Mutating a minibinder against a DUF1805 domain-containing protein

The target was a DUF1805 domain-containing protein from an Omnitrophica bacterium, and the sequence used may be just one domain of it. The site spanned several strands, their neighboring loops and a short stretch of helix. All structures and binding effects described here were computed, and none was measured.

Target sequence: MLAVTKKIKTGSQTIEALLFPLQGKNLIVLRGSRGYVMCGYLNTSVARKCNDAAVKITGVATIADALRARVHSLTPAARRLGIKKGDIIKDILALIA

Starting binder, 87 residues: MEEEEEEEEEEDEEELLTYIRLFRDLTEDEEEFKEFVRLLEKLKGKPGFRLIKRILRFARIIPKLMSPEVKREFVRNLLKLMRELAA

The two are predicted to dock like this:
Amino acid sequence: MLAVTKKIKTGSQTIEALLFPLQGKNLIVLRGSRGYVMCGYLNTSVARKCNDAAVKITGVATIADALRARVHSLTPAARRLGIKKGDIIKDILALIA
Amino acid sequence: MEEEEEEEEEEDEEELLTYIRLFRDLTEDEEEFKEFVRLLEKLKGKPGFRLIKRILRFARIIPKLMSPEVKREFVRNLLKLMRELAA
């Protein structure tokens, strides 16, 4: 099984990335101290109820795909960090770091 | 404060207990829980432990976001990875 963790630099901050194989697809999460990016396996409504700054992306298989993806949906807390639908993930990592 | 925090291998017993509690919430299967604890202890001090600890840091946030089916698959694959690293 090939699970991957990476550190991604954004300015002087780092984002931790997880790629974890599940049946047929990968679980992908990019985590900063202020918020996180999550794939379609994860429930945005629960993240919102917990007041998390969460950003959902869809249709991604690798960490590289995730970085090129656009924000599909997001919680109000993520919006307050300055993130909006359609933003490219690579460009908003500093806001969740 | 400066830090070369590419690792947090100096986790104390409190953090390990937190991971054990989180895993308790991931499964109702007593044998899976016993195996997780055994493997976690066996991995302590080994090269693969760092990878497992990094994955478990995500387990603080992601299990609450998973359906029961996704959660079961995560548990199964996590134990498989731990067995491979402990071998």
């Amino acid at each position: 099984m090939l699970a991957v963790t990476k550190k991604i630099k954004t300015g002087s901050q780092t984002i931790e990335a997880l790629l974890f194989p599940l049946q047929g697809k990968n679980l992908i999460v990019l985590r900063g101290s202020r918020g996180y990016v999550m794939c379609g396996y994860l429930n945005t409504s629960v993240a919102r109820k917990c007041n998390d700054a969460a950003v959902k992306i869809t249709g991604v298989a690798t960490i590289a795909d995730a970085l090129r993806a656009r924000v599909h949906s997001l919680t109000p807390a993520a919006r307050r960090l300055g993130i909006k639908k359609g933003d490219i993930i690579k460009d908003i990592l500093a806001l969740i770091a | 404060m400066e830090e070369e925090e590419e690792e947090e291998e100096e986790e104390d017993e409190e953090e390990l207990l937190t991971y054990i509690r989180l895993f308790r919430d991931l499964t109702e299967d007593e044998e899976e829980f016993k195996e997780f604890v055994r493997l976690l202890e066996k991995l302590k001090g080994k090269p693969g432990f760092r990878l497992i600890k990094r994955i478990l840091r995500f387990a603080r946030i992601i299990p609450k976001l998973m359906s029961p089916e996704v959660k079961r698959e995560f548990v199964r694959n996590l134990l498989k990875l731990m067995r491979e690293l402990a071998a």

The binder met the target through its third and fourth helices. Each round was built on the running best and compared with it, beginning with the starting design.

Round 1. E5D shortened an acidic residue in the binder's first helix that had no lasting contact with the target. Introducing it was predicted to leave binding intact. D5 made no regular contact either, so the length of this side chain probably meant little to the interface. The starting design stayed in place.

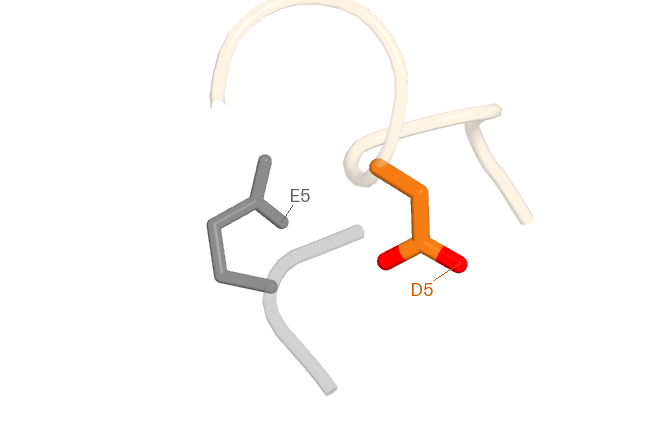
E5D with the old binder laid onto the new pose, the old side chain gray and the new one orange; target residues are blue in the close-ups, but none is near enough to appear here. Only one of the repeated predictions is pictured each time, with dashes for its possible hydrogen bonds; the text counts only contacts that most of the models share.

Round 2. F58H/I61M changed two residues in helix 3. F58 had rested on target E16, A17, L18, V29 and R31, and I61 on target R31 and Y36. The variant's predicted grip was looser than before, and it was dropped. H58 no longer reached V29, and M61 found no stable partner. A smaller, more polar ring may have covered these strands less well, but the two mutations could not be judged separately.

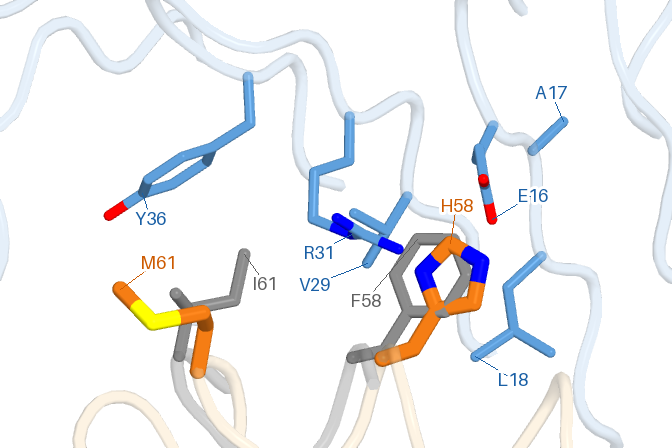
F58H/I61M beside target E16, A17, L18, V29, R31 and Y36.

Round 3. L65Q replaced a helix 3 leucine that sat against target Y36, L42, V46 and A47 and shared a backbone hydrogen bond with N43. Modeling suggested that the binder retained its affinity. Q65 hydrogen-bonded to Y36 and touched M38 and L42, while binder M66 picked up target L27 and Y41. These gains plausibly offset the lost contacts with N43, V46 and A47. The mutation was not carried forward.

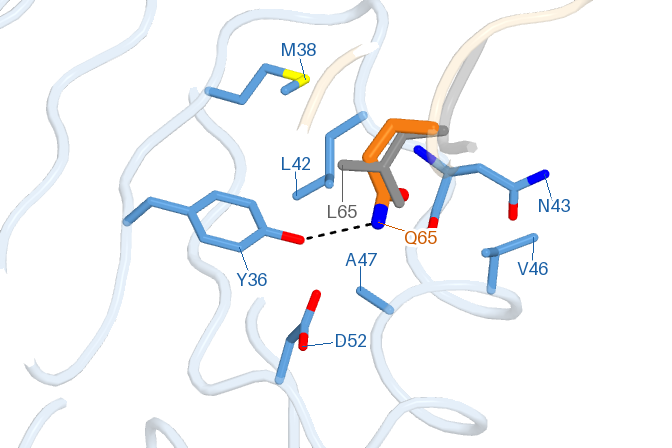
L65Q among target Y36, M38, L42, N43, V46, A47 and D52.

Round 4. K64H/E73H put a histidine in each contacting helix. K64 had leaned on target C50 and formed a salt bridge with D52, while E73 had lain against target L22 and Q23. Predicted affinity was maintained. H64 only grazed V46, C50 and D52, and H73 touched and hydrogen-bonded to Q23. Either the salt bridge was worth little or the change at 73 made up for it. Neither mutation was kept.

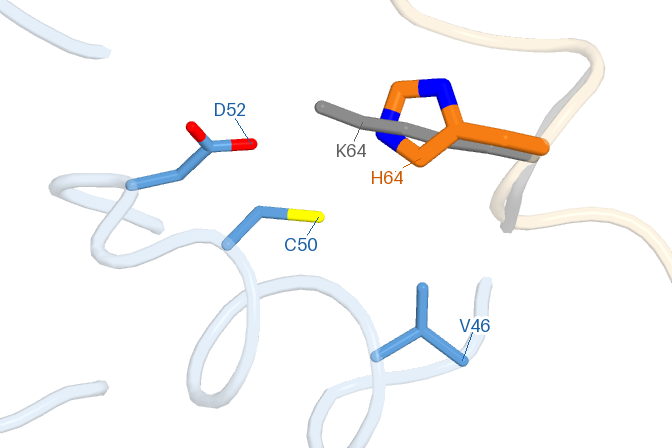
K64H near target V46, C50 and D52.

Round 5. L65F/L81V enlarged the leucine that sat on target Y36, L42, V46 and A47, and shrank a helix 4 leucine that touched target M1. Versus the running best, the pair was predicted to bind worse and was set aside. F65 lost A47 and the backbone bond to N43, and V81 hardly reached M1. Binder I55 gained target A3, but I62 lost V29. The ring may have shifted helix 3, or valine may have been too short, or both.

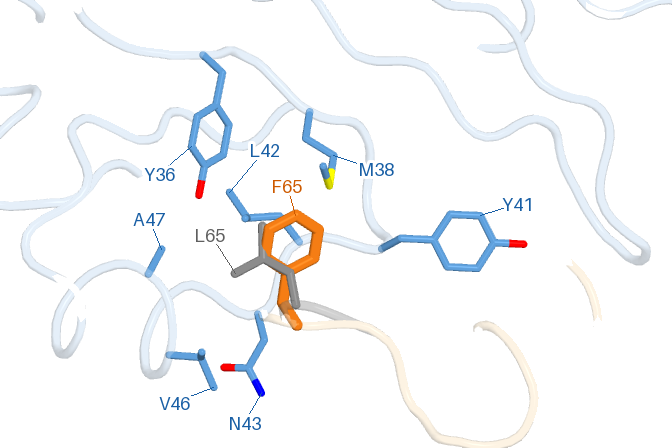
L65F with target Y36, M38, Y41, L42, N43, V46 and A47.

Round 6. F58L/I61L placed leucines at the phenylalanine covering target E16, A17, L18, V29 and R31 and the isoleucine touching R31 and Y36. What this produced in the model was weaker binding, so it was discarded. L58 gave up A17 and V29, and L61 gave up Y36. Both residues were still hydrophobic, which suggested that shape mattered at one or both positions.

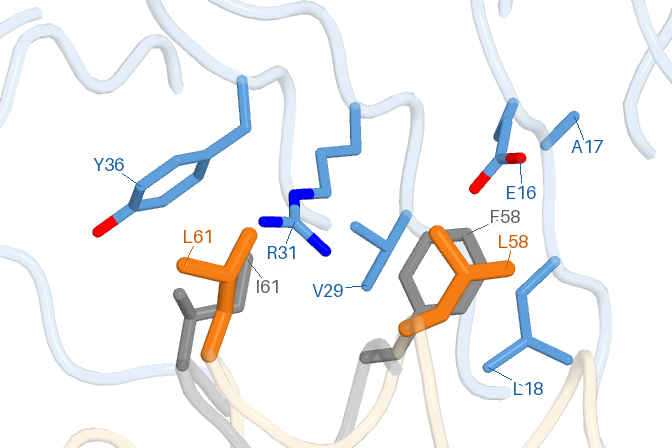
F58L/I61L against target E16, A17, L18, V29, R31 and Y36.

Round 7. F58W/N77D enlarged the ring on the target's strands and put a charge in helix 4. There, N77 had touched target M1 and F20 and hydrogen-bonded to the backbone of P21. Introducing the pair was predicted to lower binding sharply, and it was rejected. W58 kept all of the phenylalanine's partners and added L30, whereas D77 held only F20. An aspartate side chain normally cannot donate a hydrogen bond and is costly to bury, making N77D a reasonable suspect, though the bulk of tryptophan could also have contributed.

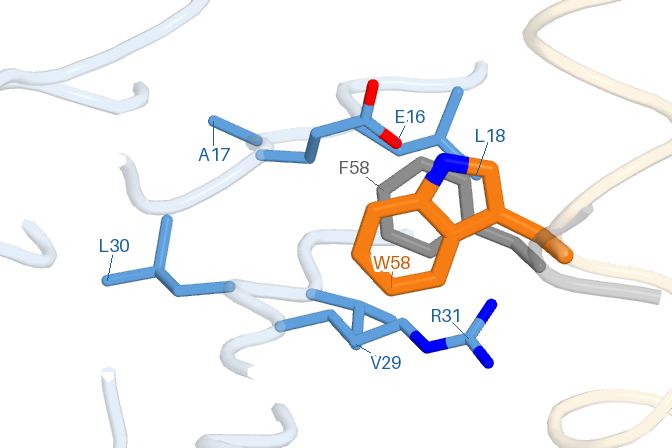
F58W over target E16, A17, L18, V29, L30 and R31.

Round 8. F74Y added a hydroxyl to the helix 4 ring that lay on target F20 and L27. The variant's computed grip was no tighter or looser than before. Y74 had the same partners, so the ring apparently did the work and there was room for the hydroxyl. The running best kept F74.

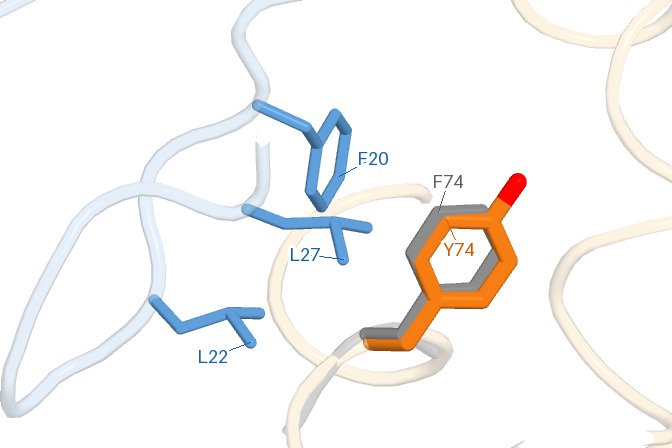
F74Y next to target F20, L22 and L27.

Round 9. F58Y/K64L added a hydroxyl to the ring on target E16, A17, L18, V29 and R31, and removed the lysine that met C50 and D52. Modeling suggested that the binder lost affinity, and the pair was dropped. Y58 hydrogen-bonded to the backbone of A17 but no longer packed against E16 or A17. L64 only brushed V46, and binder I62 lost target V29. The new bond evidently did not make up for the lost packing and salt bridge, though the share of each mutation was unclear.

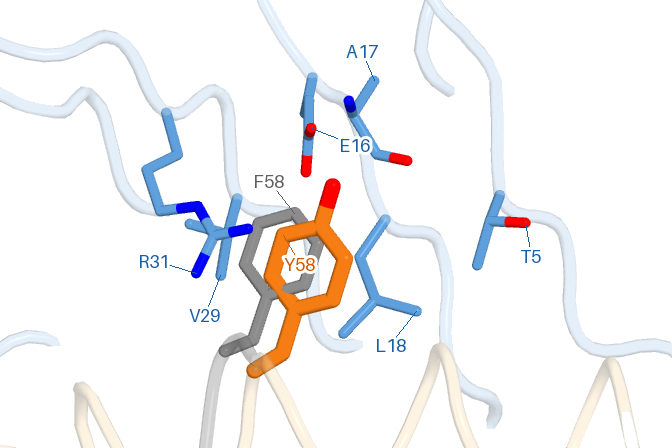
F58Y with target T5, E16, A17, L18, V29 and R31.

Round 10. N77M/E84I made two polar helix 4 residues hydrophobic. N77 had touched target M1 and F20 and bonded to the P21 backbone, and E84 had bonded to the M1 backbone. Predicted affinity worsened, and neither change was kept. M77 lay against F20 and L22, while I84 scarcely touched L2. Both hydrogen bonds were gone, and the likely lesson was that nonpolar side chains cannot satisfy the backbone groups along this edge of the target.

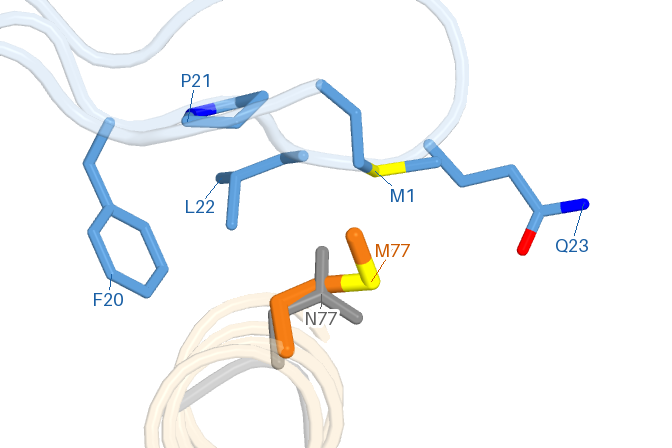
N77M beside target M1, F20, P21, L22 and Q23.

Round 11. E5Y put an aromatic ring in helix 1, where the glutamate had no regular target partner. Versus the running best, it was predicted to bind equally well. Y5 did not engage the target either, consistent with a position outside the interface, and it was not adopted.

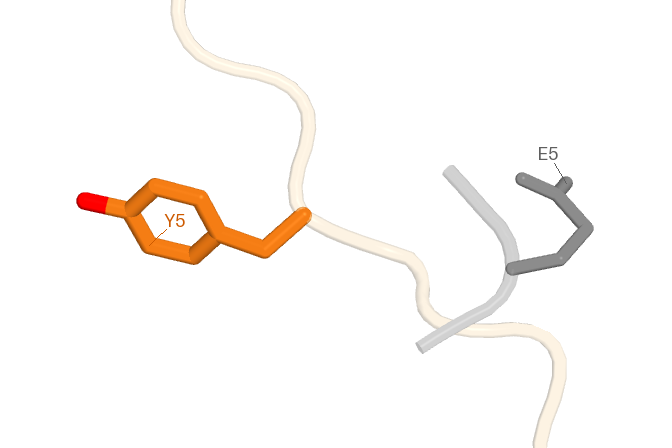
E5Y with the old binder laid onto the new pose and no target residue close enough to draw.

Round 12. L81F enlarged the helix 4 leucine that rested on target M1. The modeled result was weaker binding, so L81 stayed. F81 touched A3 in place of M1. This single mutation suggested that leucine fitted against the target's N-terminus better than a rigid ring did, and the valine of round 5 had also all but lost M1.

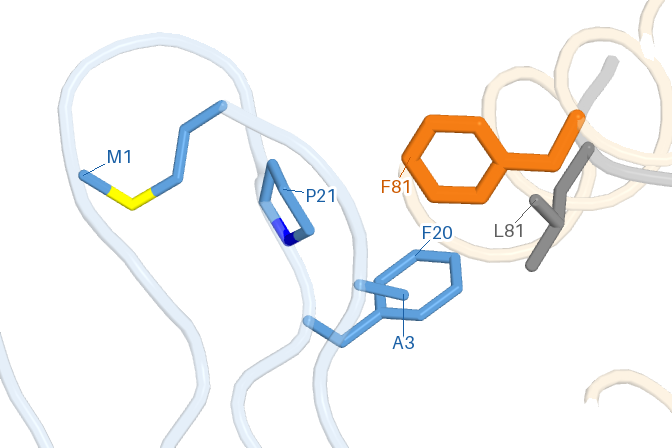
L81F near target M1, A3, F20 and P21.

Round 13. I61N made polar the helix 3 residue that lay on target R31 and Y36. Introducing it was predicted to lower binding, and it was discarded. N61 lost Y36 and barely reached R31, although binder F58 gained a hydrogen bond to R31 involving the backbone. The tyrosine ring and the arginine's hydrocarbon stem probably needed a larger, nonpolar neighbor.

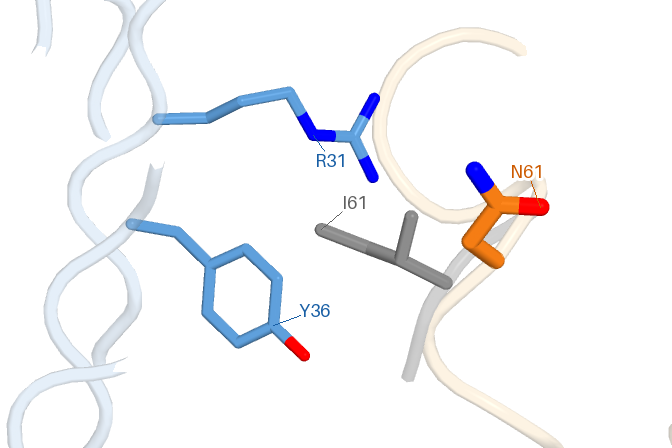
I61N beside target R31 and Y36.

Round 14. I61M/L65Q changed both helix 3 residues that touched target Y36, with I61 also meeting R31 and L65 also meeting L42, N43, V46 and A47. The variant's predicted grip was looser than before, and it was not kept. M61 held R31 and Y36, while Q65 touched L42 and hydrogen-bonded to Y36 and D52. Binder K64 lost its salt bridge to D52, and I62 lost V29. L65Q alone had been tolerated, so the combination may have unsettled the helix, with Q65 perhaps competing for D52.

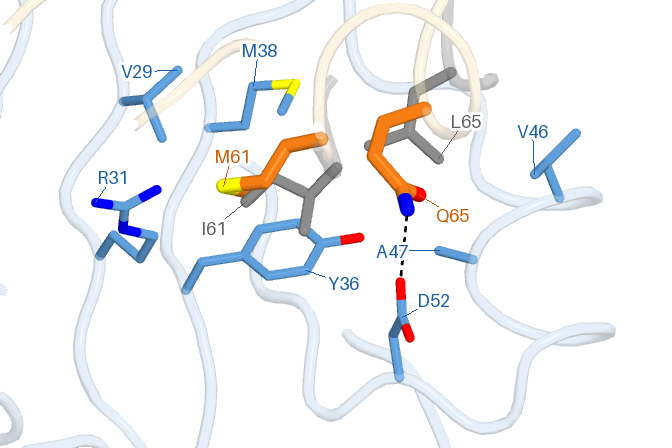
L65Q/I61M among target V29, R31, Y36, M38, V46, A47 and D52.

Round 15. E73L replaced the helix 4 glutamate that lay against target L22 and Q23. Modeling suggested that the binder gained affinity, and this became the running best. L73 touched only Q23, so added contacts did not explain the result. The glutamate had formed no salt bridge with the target, and a nonpolar side chain was probably cheaper to shield from water there than either it or the histidine of round 4.

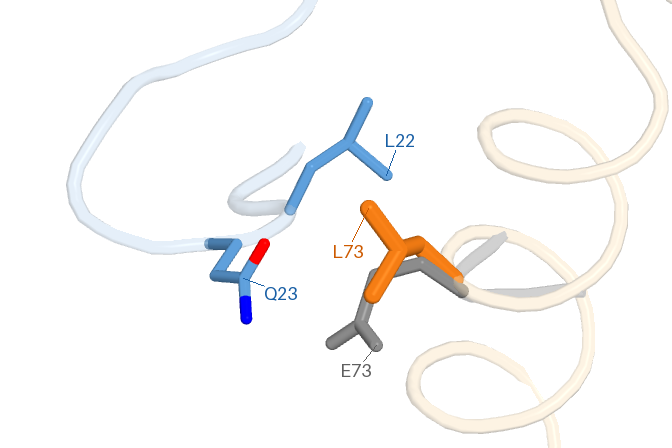
E73L next to target L22 and Q23.

Round 16. R21A/P63V, made on the E73L design, changed a residue in helix 1 and another in helix 3, neither in steady contact with the target. Predicted affinity improved, and both were carried forward. A21 and V63 also stayed off the target, but binder I62 gained a contact with target L42, one also seen in the starting design. Proline disrupts helical hydrogen bonding, so removing it may have steadied helix 3, while alanine is a good helix former. Neither mutation was tested alone.

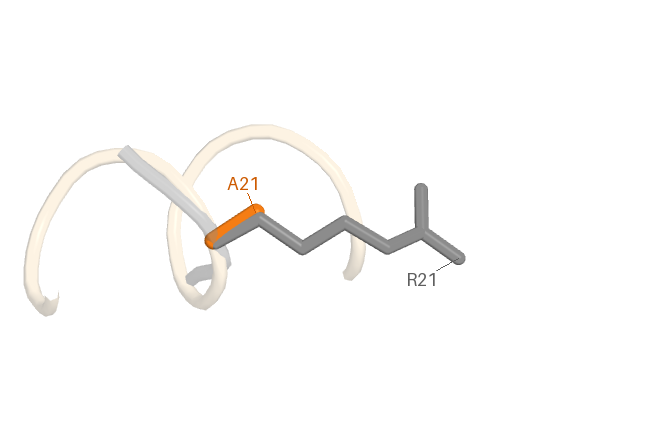
R21A, with no target residue near enough to be shown.

Round 17. I61M, now on its own, replaced the isoleucine on target R31 and Y36. Versus the running best, it was predicted to bind equally well and was not adopted. M61 kept both partners, and binder R57 gained a hydrogen bond to R31 involving the backbone. Methionine could apparently supply the nonpolar cover, which hinted that the losses in rounds 2 and 14 depended on the accompanying mutations, although the background had since changed.

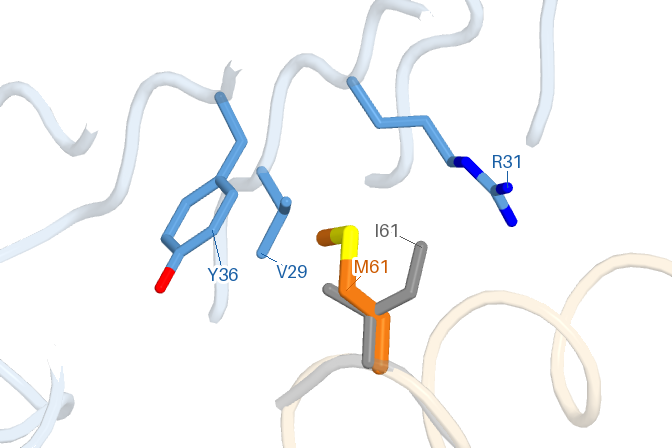
I61M with target V29, R31 and Y36.

Round 18. K46R swapped one basic residue for another in a binder loop that had no lasting target contact. What it produced in the model was unaltered binding. R46 also stayed clear of the target, as might be expected of a conservative change away from the site, and K46 was retained.

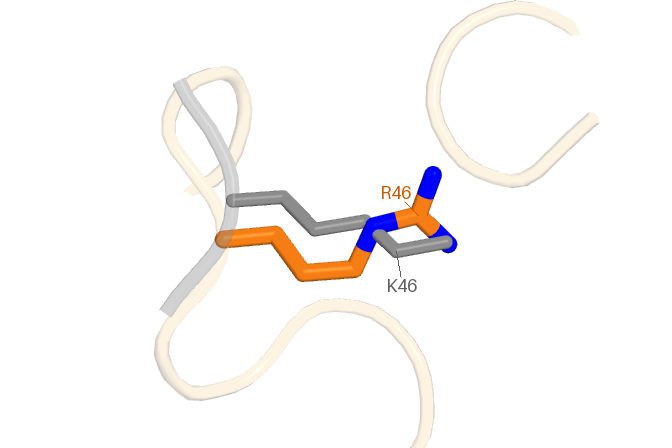
K46R, with no target residue within drawing distance.

The best design overall was the one from round 16, carrying R21A/P63V/E73L. It was predicted to bind far better than the start, and its interface was modeled with confidence.

Final binder: MEEEEEEEEEEDEEELLTYIALFRDLTEDEEEFKEFVRLLEKLKGKPGFRLIKRILRFARIIVKLMSPEVKRLFVRNLLKLMRELAA

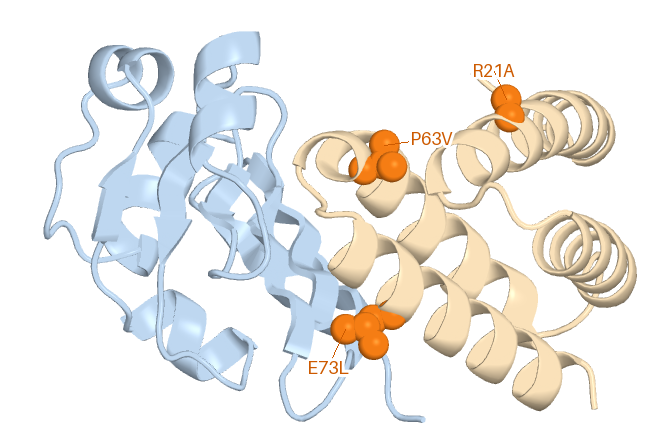
The final complex, with the target pale blue, the binder pale orange and the side chains that differ from the start as orange spheres.

On helix 3, the predictions favored phenylalanine at binder position 58, covering the target's strands from E16 to L18 and at V29 and R31. Every replacement there fared worse, though always alongside a second mutation. Position 61 called for isoleucine or methionine against target R31 and Y36. Binder I55 on target F20 and I62 on L27, V29 and L42 added hydrophobic contacts but were never varied. Leucine suited 65, beside target Y36, L42, V46 and A47, with glutamine tolerated on its own. The salt bridge from binder K64 to target D52 remained, without clear evidence that it was essential.

On helix 4, the predictions favored leucine at 73 by target L22 and Q23, phenylalanine or tyrosine at 74 on F20 and L27, and leucine at 81 on M1. They also favored keeping binder N77 and E84 as hydrogen-bond partners for the target's backbone, although these were only tested in pairs. The things to avoid were asparagine at 61, phenylalanine at 81, I61M together with L65Q and, less certainly, aspartate at 77 and proline at 63. Changes at binder positions 5 and 46, away from the site, brought no predicted gain.